The target is a DUF6968 domain-containing protein from Alphaproteobacteria.

Target sequence: MGTLCVERDIYCRRAGAWAKGNISVYQPFQDLKFDEKGDTWRCDISIEWQDFSCRKNHYGSNGYQALELALRLVPSLIAATDDFHKRNLALYSGDVILDSASLREFFHARLIGDV

Starting antibody Fv, with heavy and light chains each numbered sequentially: VH: EVQLQQSGPELVQPGASVKISCKTSGYTITDYPMHWVKQSHGKSLEWIGGILPVIDKTSYKQSFKDKATLTVDKSSSTAYMELNSLTSEDSAVYYCATDDGEYWGQGTLVTVSA VL: DILLTQSPAILSVSPGERVSFSCRASQSVSYYLHWFQQRINGSPRLLIEYATFLESGIPSRFSGSGSGTDFTLTINSVESEDIADYYCQQDYKAPLTFGSGTKLEIK

Computed backbone of the complex, before any changes:
């Protein structure tokens, strides 16, 4: 990945024990794949806990937009995992279990059915 | 589950055009790039181009700029590639693929014959 | 254009052997180098992304290493199901390019 921009903890439960994972968002950079004019930006994301890892990205027309869209992608990536559906994720060790309500509140998620 | 389903084989005459579809499901086509790849028989893979609908960008390998046109229909979640002025050198299998390379269509065989 | 040179063109090994595939880029691609497997009549299958990251669902016998211009894919104990063509691919900049491939054969 590139230079770390921001990160935060996420906790996952395995066999009754909570362990710290990480959500990392990297500094936006100019993507050369679509770069006839150098106006395409990309922001990379890494999400990891015990035996799970996910690497995604989002594009934008400038660094600000790429970062904003990448940050909004994070809760959707979390919501797509089995650990989320099994209520094995939390903001802190054993506290503030992540579900649709807490994703909306603490990650500002816009999920299916939001207006 | 993400799936990319391509249109079926094409047998066409030289000089004709063909439009290959890549229908997506389990994937928000407008948020992510779609790439197209050519593979001639017994040969390596060759990138044709990619389309990034969220910011209205398309990129082509120079040799395909006058050959291929990439489009997306958001309402049907379908990406398209049109190949024009076909010659025998265009006979190949053509793939659509997601930007991360994790998902590929099954391939579309195009055969150009006299 | 960034040229990816794969060597050798053909690897012929016995089951259980360790095998390594080489990919060299004509200029730095940082870590934007990916490895694909293609079985006969199949679509390409992503094995390793960003030089070293094993894709979900790929056996742990596969690994990747390198950065910049020199990259290696390794199978630490080859199995019969690994018979395929193997390609490296860069997406550091357009045009995206693939190596010419290495065919893995099992004796």
């Amino acid at each position: 990945m590139g230079t770390l921009c921001v990160e935060r903890d996420i906790y996952c439960r395995r066999a009754g024990a909570w362990a710290k994972g990480n959500i990392s968002v990297y500094q936006p950079f100019q993507d050369l794949k679509f770069d006839e004019k150098g106006d395409t930006w990309r922001c990379d994301i890494s999400i990891e806990w015990q035996d799970f890892s996910c690497r995604k990205n989002h594009y934008g027309s400038n660094g600000y937009q790429a970062l904003e869209l990448a940050l909004r992608l994070v809760p959707s990536l979390i919501a797509a995992t089995d650990d989320f559906h099994k209520r094995n994720l939390a903001l802190y060790s054993g506290d503030v279990i992540l579900d649709s309500a807490s994703l909306r509140e603490f990650f500002h998620a816009r999920l299916i059915g939001d207006v | 589950e993400v799936q990319l389903q391509q249109s079926g084989p094409e047998l066409v005459q030289p000089g004709a055009s063909v439009k290959i579809s890549c229908k997506t499901s389990g994937y928000t086509i407008t948020d992510y790039p779609m790439h197209w790849v050519k593979q001639s028989h017994g040969k390596s893979l060759e990138w044709i181009g990619g389309i990034l609908p969220v910011i209205d960008k398309t990129s082509y390998k120079q040799s395909f700029k006058d050959k291929a046109t990439l489009t997306v229909d958001k309402s049907s979640s379908t990406a398209y590639m049109e190949l024009n002025s076909l010659t025998s050198e265009d006979s190949a299998v053509y793939y659509c693929a997601t930007d991360d390379g994790e998902y590929w269509g099954q391939g579309t065989l195009v055969t150009v014959s006299a | 254009d960034i040229l990816l040179t794969q060597s050798p063109a053909i690897l012929s090994v016995s089951p259980g052997e360790r095998v390594s595939f080489s990919c060299r880029a004509s200029q730095s691609v940082s870590y934007y180098l990916h490895w694909f497997q293609q079985r006969i009549n199949g679509s390409p299958r992503l094995l390793i992304e960003y030089a070293t990251f094993l894709e979900s669902g790929i056996p742990s016998r596969f690994s990747g290493s390198g950065s910049g211009t020199d990259f290696t894919l390794t199978i630490n104990s080859v199995e019969s199901e690994d018979i395929a063509d193997y390609y490296c691919q860069q997406d550091y900049k357009a045009p995206l390019t693939f190596g010419s491939g290495t065919k893995l054969e099992i004796k």

All structures and binding effects described here are computed predictions, not measurements.

## Design 1

The mutations are light Y50M/Y92H/L96A. Light Y50 hydrogen-bonds to target R42, light Y92 grazes target L32 and K33, and light L96 rests against that lysine. The design scores below the starting antibody, which remains the parent. The methionine reaches target M1 but gives up the hydrogen bond, and the alanine loses contact. Either loss could be responsible.

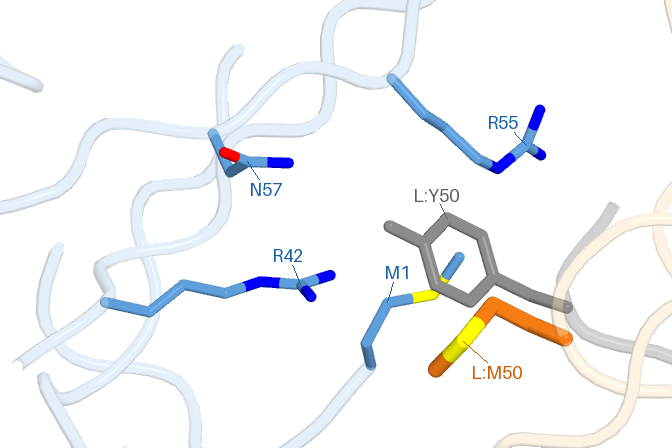
Light Y50M near target M1, R42 and R55, with the old side chain gray, the new one orange and target residues blue. Only one of the repeated predictions is pictured each time, with dashes for its possible hydrogen bonds; the text follows the consensus of the predictions, so the two can differ.

## Design 2

Heavy L52I/D100G comes with light A94L. Heavy L52 lies against target F34 and Y59, and heavy D100 forms a salt bridge with target K56. Light A94 touches target K33 and shares a backbone hydrogen bond with target L32.

Predicted affinity rises, and this becomes the parent. The isoleucine keeps both aromatic neighbors, the glycine drops the salt bridge, and the leucine loses the backbone bond but reaches target F34. Better hydrophobic coverage of that ring may outweigh the polar losses, though no mutation is tested alone.

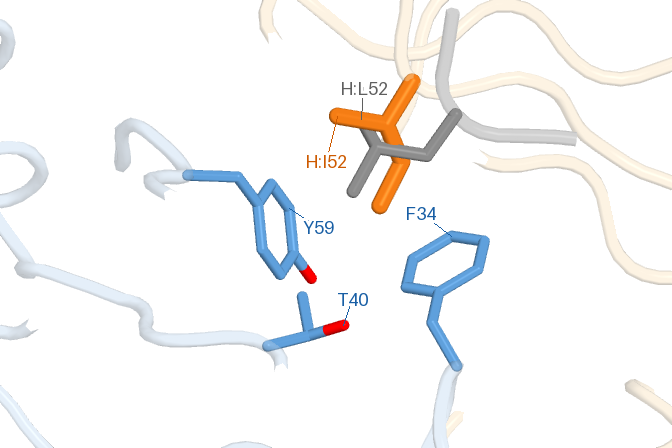
Heavy L52I beside target F34, T40 and Y59.

## Design 3

Heavy D31G/Y32L changes residues touching target L73 and K56, respectively, while light D91L replaces a salt-bridge partner of target K33. The calculation strongly disfavors the design and yields no reliable pose. Losing the aromatic ring may matter, but there are no new contacts to interpret.

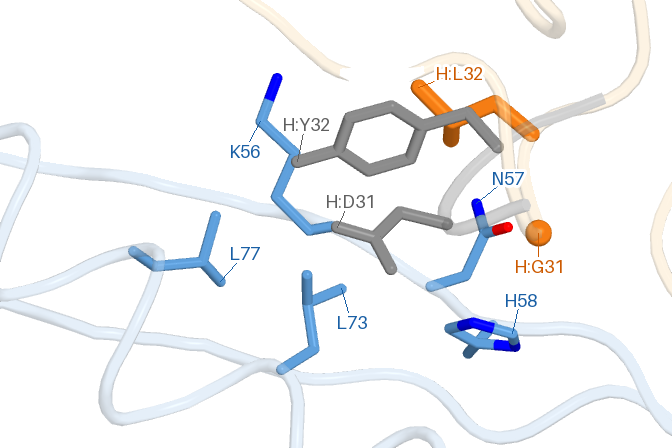
Heavy D31G/Y32L with target K56, H58 and L73.

## Design 4

Next is heavy T58I with light F53Y/Y92K. Heavy T58 has no lasting contact, light F53 lies along target R55, and light Y92 brushes target K33. The design scores above the parent and replaces it. The new residues contact much what the old ones did, and some interactions elsewhere fade, including the salt bridge from light D91 to target K33. The contacts do not explain the gain.

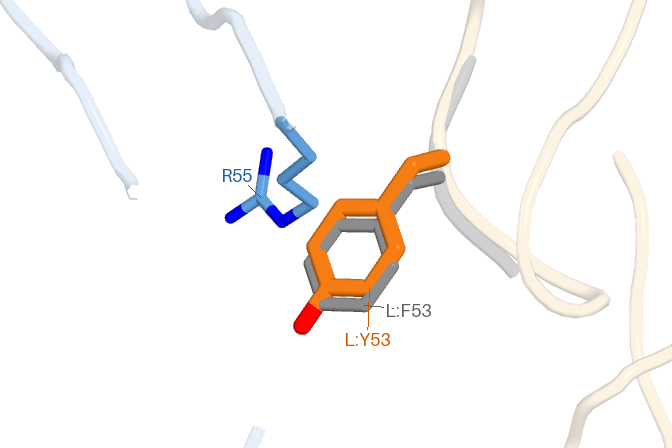
Light F53Y beside target R55.

## Design 5

Heavy E102T alters a salt-bridge partner of target K56, and light Y53F/S56Y alters residues resting on target R55 and skimming target F52, respectively. Predicted affinity is essentially unchanged, so the parent stays. The threonine hydrogen-bonds to target K56, the phenylalanine keeps its arginine contact, and the new tyrosine settles against target F52. Added packing may offset the lost charge pair.

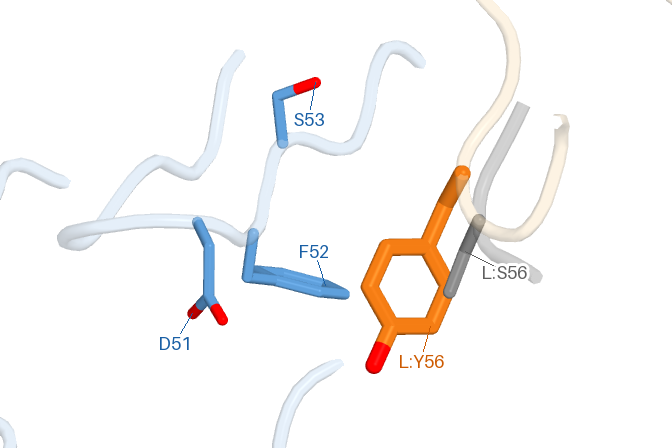
Light S56Y near target D51, F52 and S53.

## Design 6

The mutations are heavy T30R/V54Y/I55V. Heavy T30 just reaches target H58, heavy V54 sits against it, and heavy I55 covers target T40, G60 and S61. Predicted affinity falls sharply, and the complex cannot be placed with confidence. Perhaps this part of CDR-H2 fits too closely to accept a larger side chain beside a shorter one.

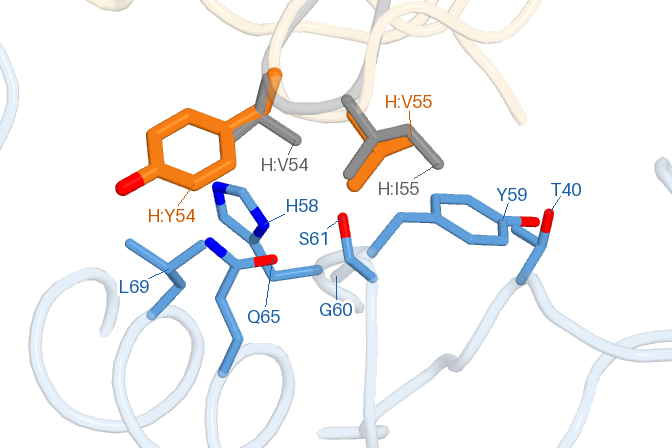
Heavy V54Y/I55V with target T40, H58, G60 and S61.

## Design 7

Heavy G26E joins light Y50W/D91E. The glycine has no stable contact, light Y50 bonds to target R42 and leans on target R55, and light D91 grazes target K33. This scores far below the parent. Light E91 gains a salt bridge to target R42, but the tryptophan, spread over target M1, D44 and R55, lacks the tyrosine's hydrogen bond. CDR-H1 also loses contacts, suggesting a disturbed overall fit.

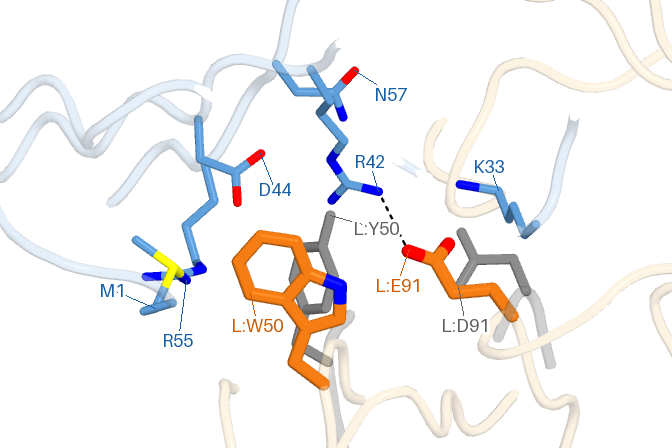
Light Y50W/D91E among target M1, K33, R42, D44 and R55.

## Design 8

Heavy P33N/D99I is paired with light L94S. Heavy P33 rests on target Y59, heavy D99 skims target N57 and Y59, and light L94 meets target K33 and F34. Predicted affinity is much lower, with no dependable pose. A plausible cost is putting polar groups where nonpolar side chains met the target's aromatic rings.

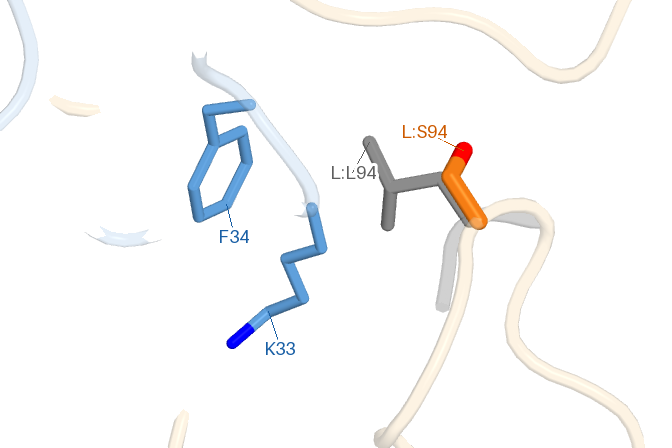
Light L94S, laid onto the parent's pose, beside target K33 and F34.

## Design 9

Here heavy D99S accompanies light Y50N/Y53H. The aspartate has marginal contact with target N57 and Y59. Both tyrosines lie against target R55, and light Y50 also bonds to target R42. The design is disfavored by the calculation. The histidine touches target S53 and R55, but neither the serine nor the asparagine holds a contact, so losing light Y50 is the likeliest cost.

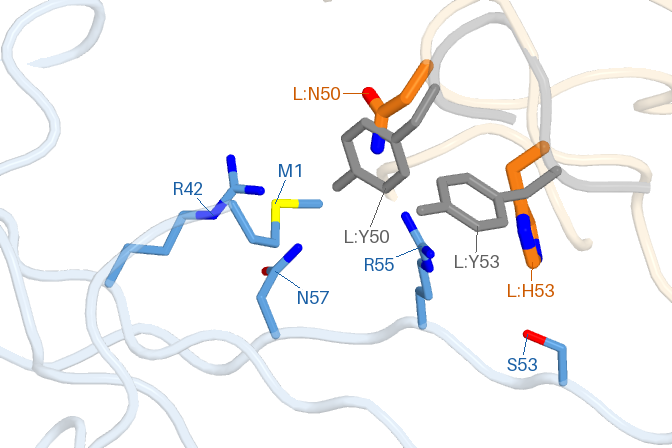
Light Y50N/Y53H near target R42, S53 and R55.

## Design 10

Light E49Y/Y50I/Y53R changes the same tyrosines around target R42 and R55, plus a framework glutamate that only brushes the latter. Predicted affinity falls. The new tyrosine remains peripheral, the isoleucine disengages, and the arginine puts positive charge next to target R55. Repulsion and the missing hydrogen bond probably outweigh the heavy chain's added contacts with target F34.

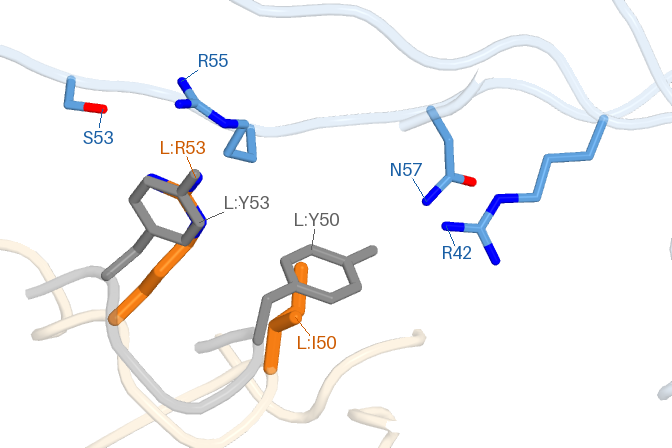
Light Y50I/Y53R with target R42, S53 and R55.

## Design 11

Heavy Y32F/G100K comes with light E55M. Heavy Y32 lies against target K56 and L73, while the other two residues make no persistent contact.

The calculation favors this design, which becomes the parent. The phenylalanine keeps the tyrosine's contacts, suggesting the hydroxyl is dispensable. The lysine hydrogen-bonds to the backbone of target R55, and light E49 now forms a salt bridge with that arginine. The methionine stays out of contact. A firmer hold on target R55 may explain the gain, though the mutations cannot be separated.

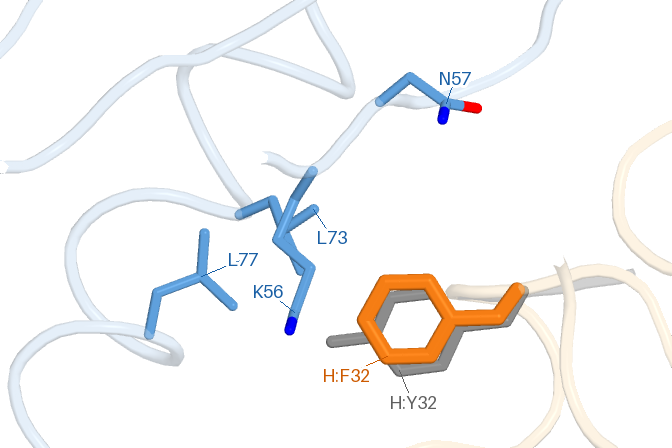
Heavy Y32F beside target K56, L73 and L77.

## Design 12

The mutations are heavy E102D and light Y50W/K93R. Heavy E102 pairs with target K56, light Y50 engages target R42 and R55, and light K93 grazes target K33. The design scores below the parent. The aspartate and arginine preserve their predecessors' contacts, whereas the tryptophan touches target M1 and R55 without bonding to target R42. That again points to the tyrosine's hydroxyl.

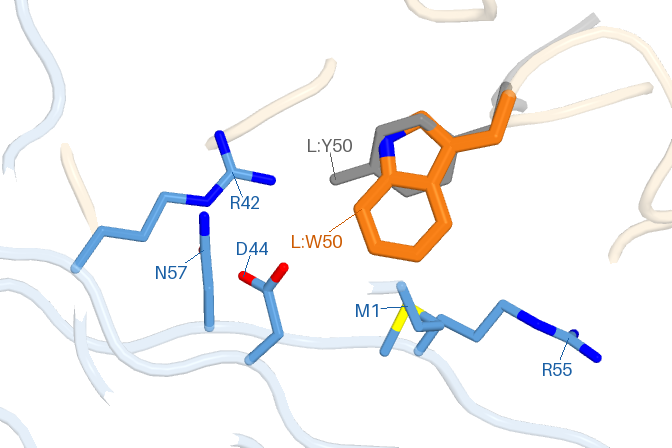
Light Y50W among target M1, R42 and R55.

## Design 13

Heavy I55Y replaces the side chain covering target T40, G60 and S61. Light E49Q/Y53R replaces the acid and a ring that engage target R55. Predicted affinity drops steeply. The tyrosine hydrogen-bonds to target T40 and the G60 backbone, and the arginine to the target S53 backbone. However, target R55 trades its salt bridge for a positive neighbor, and heavy K100 now sits near target K33 and R42. Unfavorable electrostatics probably dominate.

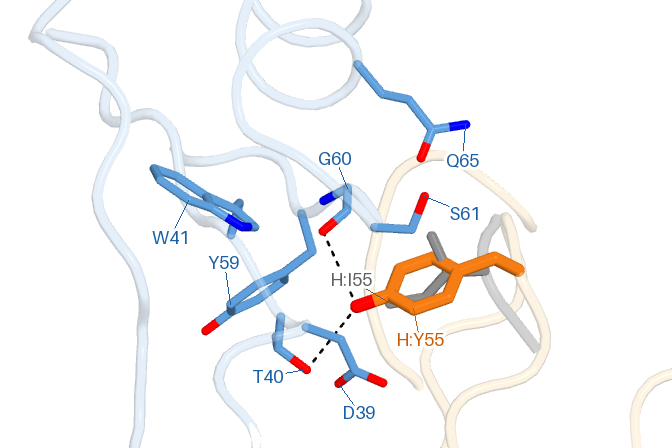
Heavy I55Y near target T40, G60 and S61.

## Design 14

Heavy P33N/S59D joins light E49R. The proline sits on target Y59, the serine just reaches target F34, and the glutamate pairs with target R55. This scores far below the parent, and no trustworthy pose emerges. Reversing the charge beside target R55 is a likely problem, as is giving up the proline's packing.

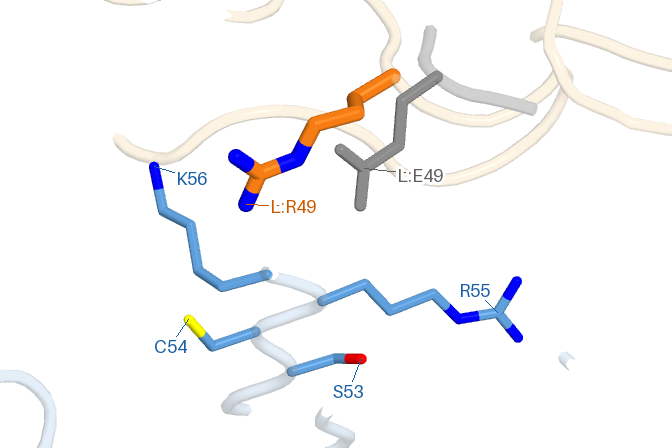
Light E49R with target S53, R55 and K56.

## Design 15

Heavy D31H/I55Y is combined with light L94K. Heavy D31 touches target L73, heavy I55 covers target T40, G60 and S61, and light L94 meets target K33 and F34. Predicted affinity is lower. All the new residues form hydrogen bonds: histidine to target H58, tyrosine to target T40 and G60, and the lysine's backbone to target L32. Yet light K94 misses target F34, and heavy V54 leaves target H58. The added bonds apparently do not repay the lost packing.

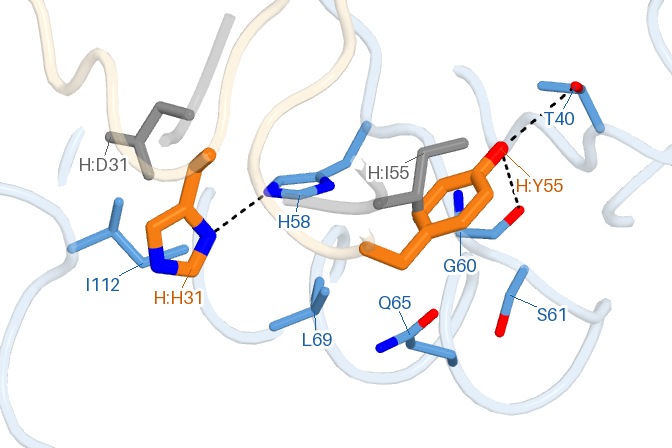
Heavy D31H/I55Y among target T40, H58, G60 and I112.

## Design 16

Next are heavy F32L/K100D and light Y32K. Heavy F32 rests on target K56 and L73, heavy K100 bonds to the target R55 backbone, and light Y32 skims target F29 and R42. The design is strongly disfavored by the calculation. The leucine and new lysine hold no contacts, while the aspartate swaps the backbone bond for a salt bridge to target K56. Leucine seems unable to fill the ring's place.

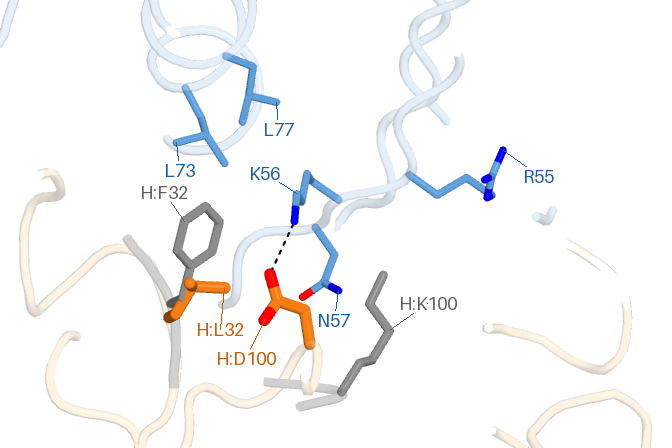
Heavy F32L/K100D near target R55, K56 and L73.

## Design 17

In heavy D31R/F32L/I52P, the original aspartate touches target L73, the phenylalanine target K56 and L73, and the isoleucine target F34 and Y59. Predicted affinity is far lower. The arginine meets target H58, the leucine only grazes target N57, and the proline retains just target F34. Heavy V54 and I55 also lose contacts, so proline may reshape CDR-H2, compounding the loss of the ring.

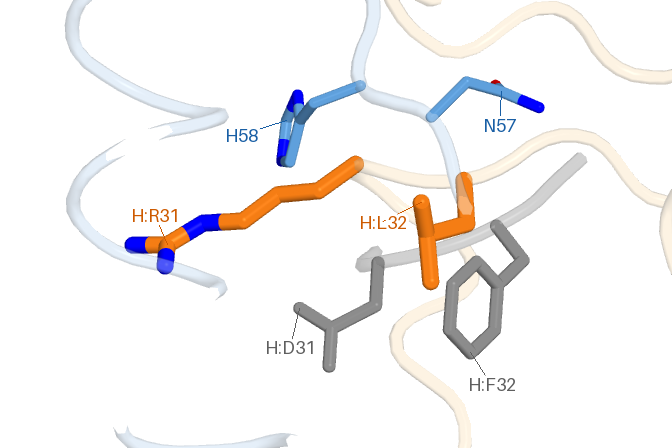
Heavy D31R/F32L beside target N57 and H58, with the parent laid onto the new pose.

## Design 18

Heavy D99E/E102A comes with light Y31D. Heavy D99 brushes target N57 and Y59, heavy E102 pairs with target K56, and light Y31 bonds to the target M1 backbone. The design scores below the parent. Heavy E99 stays marginal and the alanine loses contact. Light D31 pairs with target R55, light E49 switches to target K56, and heavy K100 loses its backbone bond. This rearranged network appears to be a poorer substitute.

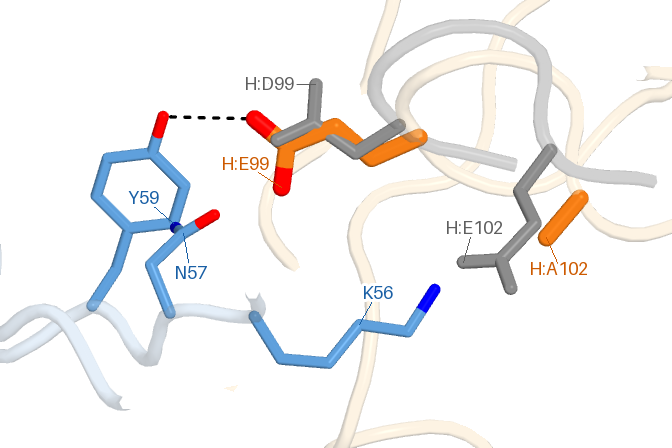
Heavy D99E/E102A with target K56, N57 and Y59.

## What the predictions favor

Design 11 is the best overall, with a confidently modelled interface and predicted affinity far above the start. It carries heavy Y32F/L52I/T58I/D100K and light F53Y/E55M/Y92K/A94L, accumulated through designs 2, 4 and 11.

Final sequence: VH: EVQLQQSGPELVQPGASVKISCKTSGYTITDFPMHWVKQSHGKSLEWIGGIIPVIDKISYKQSFKDKATLTVDKSSSTAYMELNSLTSEDSAVYYCATDKGEYWGQGTLVTVSA VL: DILLTQSPAILSVSPGERVSFSCRASQSVSYYLHWFQQRINGSPRLLIEYATYLMSGIPSRFSGSGSGTDFTLTINSVESEDIADYYCQQDKKLPLTFGSGTKLEIK

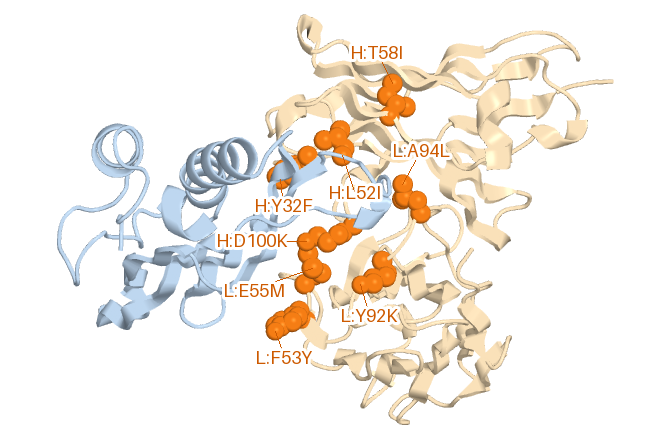
The final complex, with the target pale blue, the binder pale orange and side chains that differ from the start as orange spheres.

Because mutations come in groups, preferences at single positions are inferences. Around the target's basic R42, R55 and K56, the predictions favor rings and well-placed acids: tyrosine at light 50, tyrosine or phenylalanine at light 53, and glutamate at light 49 and heavy 102, where threonine also seems tolerated. More acid is not automatically better, since the best design has a backbone-bonding lysine at heavy 100 in place of a salt-bridging aspartate.

Elsewhere they favor close nonpolar packing. Heavy P33, heavy I52 and light L94 cover target F34 and Y59 between them, heavy V54 meets target H58, and heavy I55 fits target T40, G60 and S61. Heavy 32 does best with an aromatic ring against target K56 and L73.

The disfavored designs suggest avoiding replacements for light Y50, arginine beside target R55, leucine at heavy 32, and polar residues at heavy 33 or light 94. Extra hydrogen bonds do not raise predicted affinity here when they come at the expense of packing or charge balance.